# Side-chain requirements of a minibinder for a rhodanese-related sulfurtransferase

The target was a rhodanese-related sulfurtransferase from Actinomycetes.

Target sequence: MTARIGRDELKAAIDAGTVTVVDALGGEYYAKQHLPGAVPLVAADVDAQAPALLPDRGAAIVTYCSNPACPNSGQVADRLTALGYTHVRKYREGIEDWVSAGLPTESA

Starting binder sequence: ELIRFDFGDFSLYVSDDGTLYYSPDDDEVKEKVKWFEVEYNGKTYRIDAKENSKDDLIDALAFLEKKKGEFKLVKVELE

Predicted complex (target, then binder):
Amino acid sequence: MTARIGRDELKAAIDAGTVTVVDALGGEYYAKQHLPGAVPLVAADVDAQAPALLPDRGAAIVTYCSNPACPNSGQVADRLTALGYTHVRKYREGIEDWVSAGLPTESA
Amino acid sequence: ELIRFDFGDFSLYVSDDGTLYYSPDDDEVKEKVKWFEVEYNGKTYRIDAKENSKDDLIDALAFLEKKKGEFKLVKVELE
């Protein structure tokens, strides 16, 4: 079972540079709006792309998607864990919660 | 034991082992769900009982219960 992280802890980790943030939506959604520094990685691409994109199996990684009805963050987190990533957490509240709190986002 | 989420015209339930059930009205008949789809803010979400942990299903249903009237149940695929 993949551990969770809340908005305020995630913001602190992003500001401190201690976490790699993975956008599980990708594509146009990522391009239009994503969390600061997030890299795009959808569940279908994890097996092929994770070794190059996330070379450190021990890195602190947080996956997110839109909101709690969106399964994508958990799907990516589960696949990363199966590949041997040891510090994967998910931000289940997602970018909808982030934006509702007035926090900054980036665009491609 | 079943955790009930009430949407007015229907209910969804999550069991202790993470099984999802659907009831088309608040009666005793509950049907086992493979997945369901909702439309919310112009986007369709499929919630699959086998691809979500019990806790993730509870979180999704709690979110949707708070959004009652703001989403549309699009489809229920029964087992």

All structures and binding outcomes described here were computed predictions, and none was measured experimentally.

## Helix 1, strand 5 and the loops

In the first step, what happened to predicted binding with F63V was that it fell sharply. F63, in the binder's helix 1, had rested against target loop residues N67, P68 and A69. With valine the binder could not be placed reliably, perhaps because so short a side chain could not span this patch.

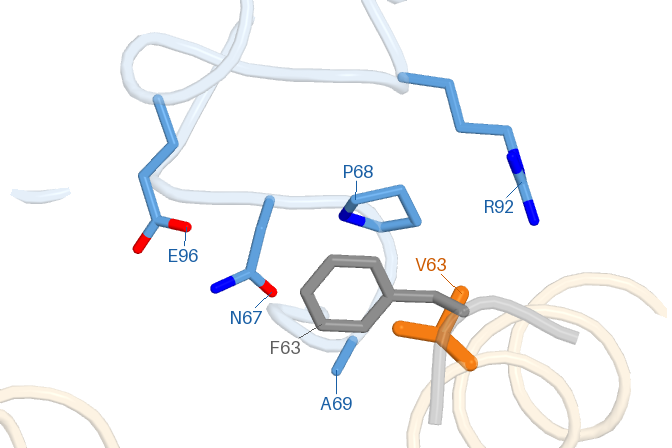
F63V beside target N67, P68 and A69, with the old side chain gray, the new one orange and target residues blue. Here and below, any dashes link polar atoms that lie close in one sampled model; the text counts only contacts that most of the models share.

The F63I variant was expected to bind far more weakly than the parent sequence, the best design so far. Isoleucine also yielded no dependable complex, suggesting that hydrophobicity alone could not replace the flat ring.

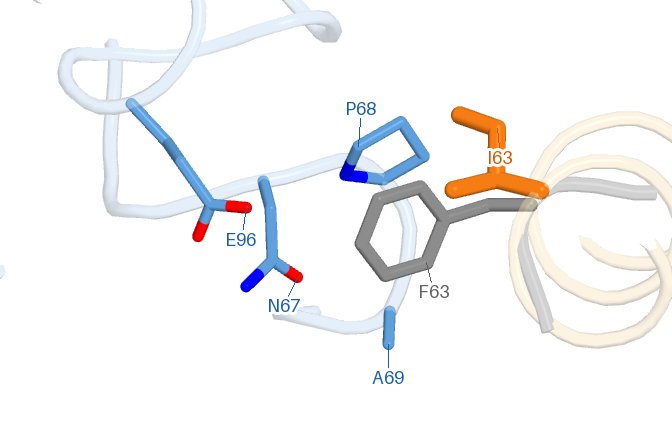
F63I laid onto the parent's pose, near target N67, P68 and A69.

Our model estimated that V29P left binding essentially unchanged, and it was not retained. Neither residue at this binder loop position touched the target consistently. Binder E51 lost its hydrogen bond to target Q75 at no apparent cost.

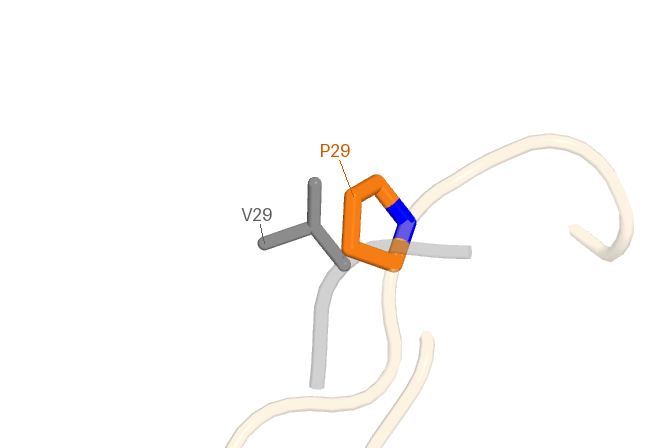
V29P, with no target residue close enough to draw.

With K43M/F63L, predicted binding dropped steeply. Binder K43, on strand 5, had lain against target Y29 and hydrogen-bonded to target S66, while leucine removed the ring at position 63. No credible arrangement emerged, and this step alone could not apportion the loss.

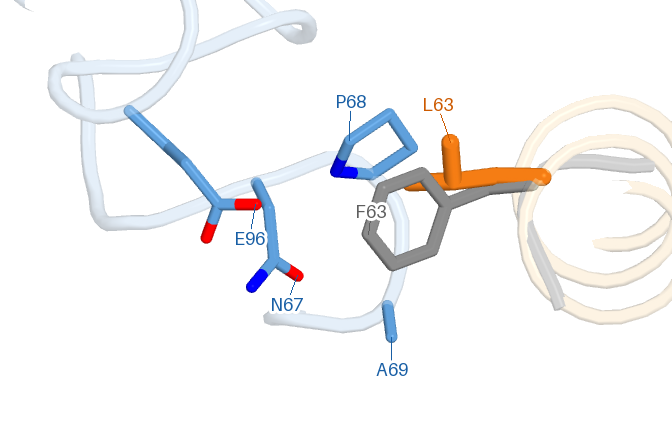
F63L laid onto the parent's pose, near target N67, P68 and A69.

The F63Q variant was expected to bind much less tightly than the parent sequence. Glutamine offered hydrogen-bonding groups in place of the aromatic face that had covered the target loop, and the binder's placement became uncertain.

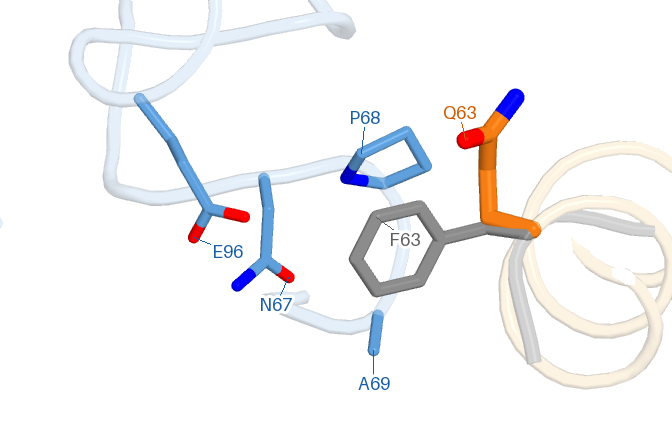
F63Q laid onto the parent's pose, near target N67, P68 and A69.

Our model estimated that K43M alone boosted binding, and it entered the parent sequence. Methionine kept the contact with target Y29 but gave up the hydrogen bond to target S66. A flexible, uncharged chain plausibly suited the tyrosine ring because it cost less to remove from water. The result also pointed to F63L as the liability in the earlier pair.

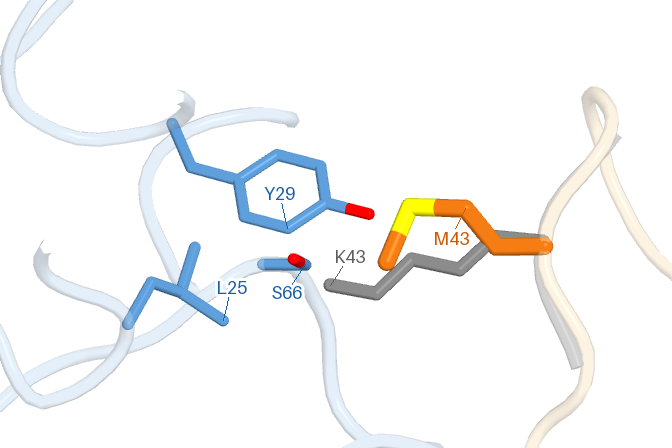
K43M with target L25, Y29 and S66.

What happened to predicted binding with N52T was that it rose, and the mutation was carried forward. Both asparagine and threonine at this binder loop position merely grazed target P71, so the contacts did not explain the gain.

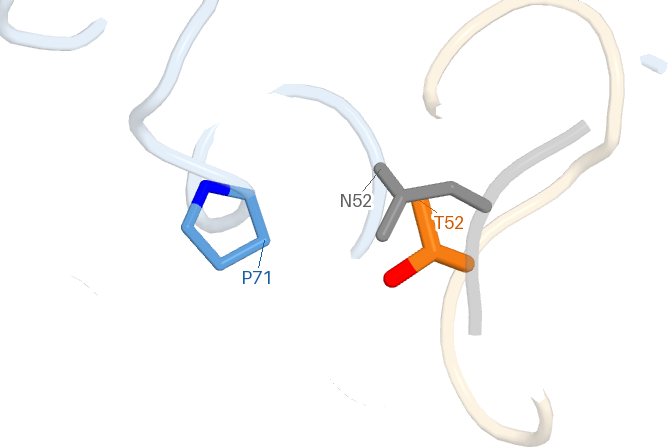
N52T beside target P71.

## The acidic face of helix 1 and its surroundings

The D59N variant was expected to bind far more weakly than the parent sequence. Binder D59 had formed salt bridges with target R4 and R92, whereas asparagine only lay against R92 and hydrogen-bonded to it. Since the two side chains are nearly identical in shape, the missing charge was the likely cause, despite a new bridge from binder D55 to target R92.

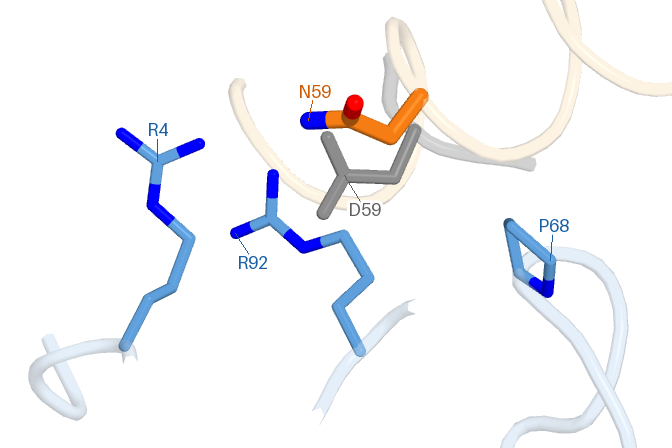
D59N with target R4, P68 and R92.

Our model estimated that E31Y/M43K made little difference to binding, and neither mutation was kept. Binder loop position 31 made no lasting target contact, while the restored lysine regained its hydrogen bond to target S66. Given the earlier gain from methionine, either E31Y compensated or that advantage depended on the surrounding sequence.

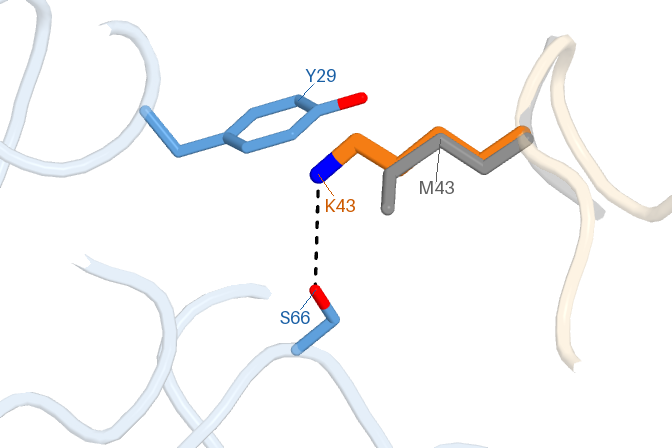
M43K with target Y29 and S66.

With K68R, predicted binding stayed put, as did the parent sequence. The exchange preserved a positive charge in a binder loop that engaged the target steadily in neither form.

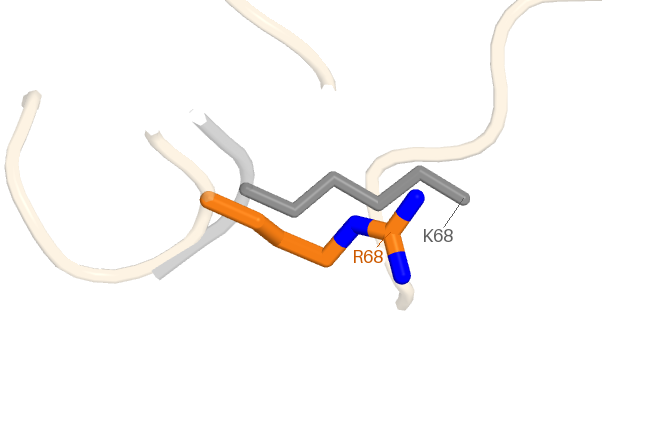
K68R, with no target residue close enough to draw.

The D56N variant was expected to bind more weakly than the parent sequence. Binder D56, in helix 1, had formed salt bridges with target K90 and R92. Asparagine instead hydrogen-bonded to target D78, K90 and the G74 backbone, and binder Y40 lost its hold on target E96. The neutral bonds apparently did not repay the lost charge pairs.

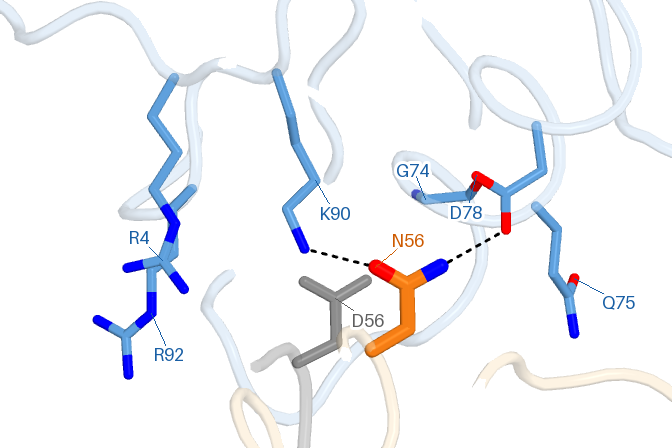
D56N with target G74, D78, K90 and R92.

Our model estimated that V29E/D55E did not appreciably change binding, and the pair was set aside. Binder position 29 still lacked a stable contact. In helix 1, E55 replaced a backbone hydrogen bond to target R4 with packing and a salt bridge against the same arginine, possibly an even trade.

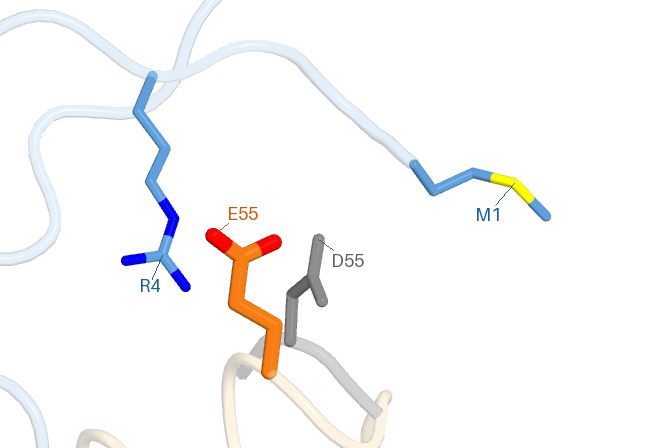
D55E with target M1 and R4.

What happened to predicted binding with A60W was that it plunged. Binder A60, in helix 1, had lightly brushed target P68, A69 and R92. Tryptophan gave no trustworthy complex, probably because its bulk could not fit where the helix approached the target.

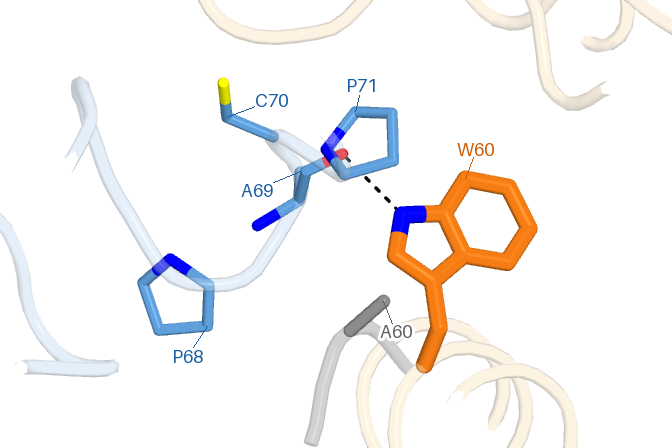
A60W with target P68, A69, C70 and P71.

The D59K variant was expected to bind much more weakly than the parent sequence. Lysine put a positive charge where aspartate had paired with target R4 and R92, and no reliable binding mode remained. Repulsion was a reasonable inference, although D59N had suggested that losing the acid was already costly.

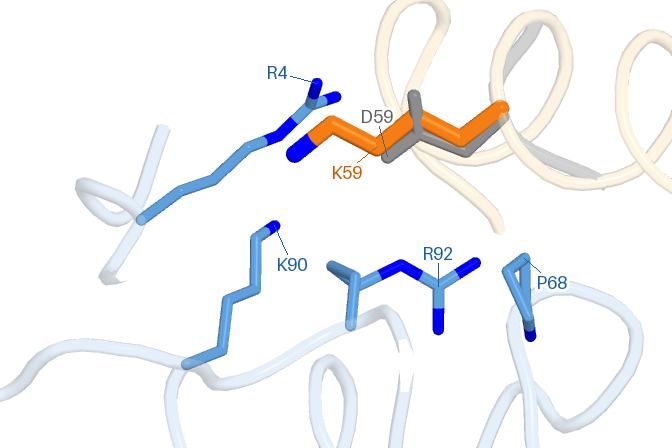
D59K laid onto the parent's pose, near target R4, K90 and R92.

## The binder's body and the surface facing target P71 and Y29

Our model estimated that F10Y/L57I strengthened binding, and both mutations joined the parent sequence. Neither binder position, on strand 2 and helix 1 respectively, contacted the target steadily before or after. However, binder I47 now packed against target P71, and binder D55 gained salt bridges with target R4 and K90. A subtle adjustment of the fold may have been responsible, but neither mutation was tested alone.

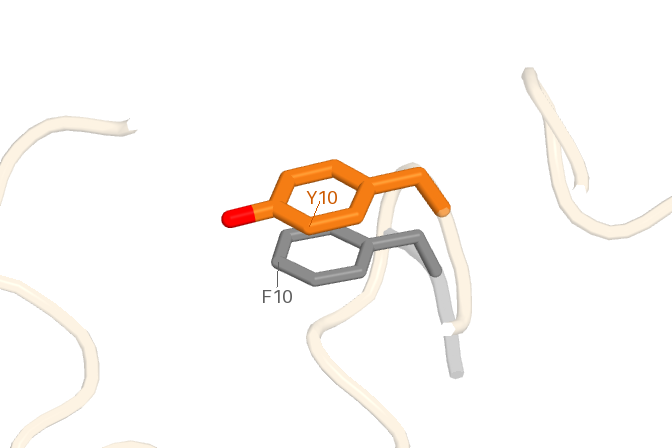
F10Y, with no target residue close enough to draw.

With A60Q, predicted binding went down markedly. Binder A60 had sat against target A69, and glutamine kept that contact while adding a hydrogen bond to its backbone. Yet binder I47 left target P71, binder D55 lost its bridge to target R4, and binder D56 approached the like-charged target D78. As with tryptophan, extra bulk seemed to disturb the fit.

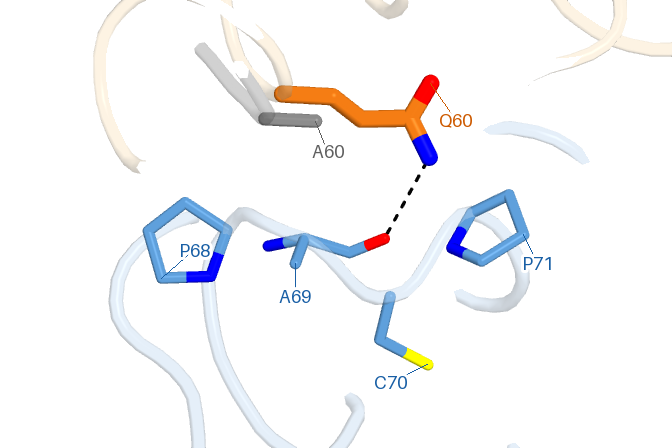
A60Q with target P68, A69, C70 and P71.

The T52R variant was expected to bind far less tightly than the parent sequence. Threonine had only skimmed target P71 and Q75, whereas arginine lay on P71 and hydrogen-bonded to the target's A69 backbone. The long side chain may have displaced its neighbours, since binder Y45, I47 and E51 lost contacts with target S66, P71 and Q75, respectively.

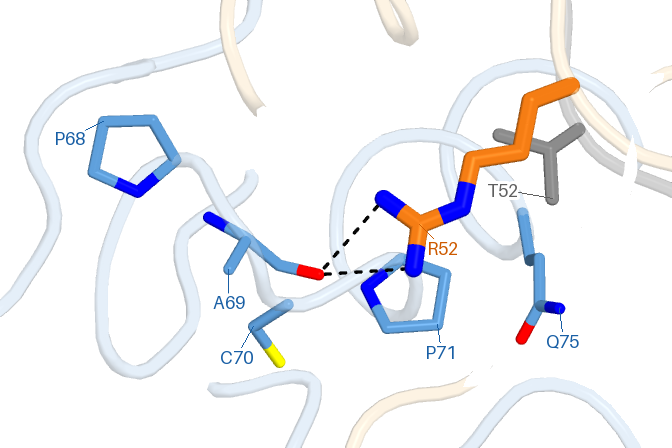
T52R with target A69, P71 and Q75.

Our model estimated that M43W diminished binding. Tryptophan met target Y29 as methionine had, but binder I47, on the same strand, lost contact with target P71. The rigid ring was perhaps harder to accommodate than a flexible chain.

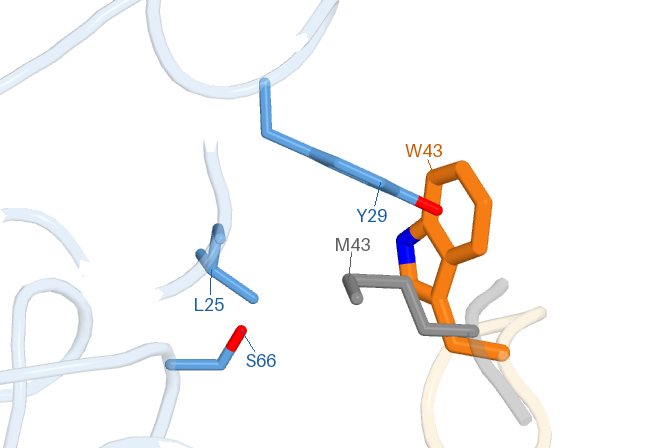
M43W with target L25, Y29 and S66.

## The interface as a whole

The best design carried F10Y/K43M/N52T/L57I. It was predicted to bind far better than the starting design, through a confidently modelled interface.

Final binder sequence: ELIRFDFGDYSLYVSDDGTLYYSPDDDEVKEKVKWFEVEYNGMTYRIDAKETSKDDIIDALAFLEKKKGEFKLVKVELE

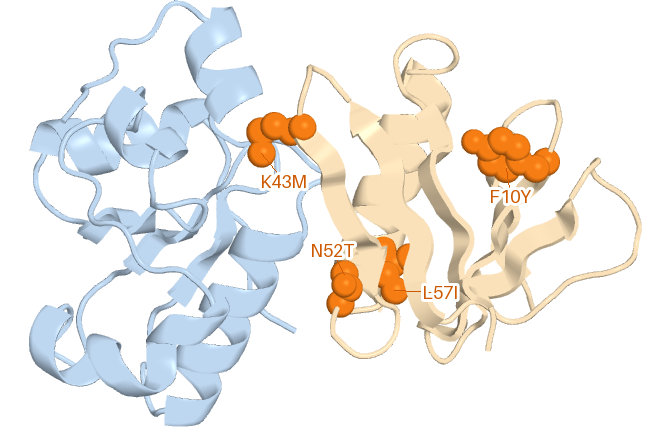
The final complex, with the target pale blue, the binder pale orange and side chains differing from the start as orange spheres.

The predictions favored a helix presenting phenylalanine at binder position 63 to target N67, P68 and A69, and acids at 55, 56 and 59 to target R4, K90 and R92. Aspartate mattered especially at 59, while glutamate appeared acceptable at 55. They also favored a small alanine at 60, a compact threonine at 52, the Y10/I57 pair away from the interface and, less consistently, methionine at 43 against target Y29. Binder Y40, Y45, I47, E51 and L64 completed the interface but were never varied.

The predictions argued against aliphatic or polar replacements for binder F63, neutralizing 56 or 59, reversing the charge at 59, and adding bulk at 43, 52 or 60. At 52 and 60, even side chains that made new hydrogen bonds were disfavored, apparently because they disrupted the surrounding fit.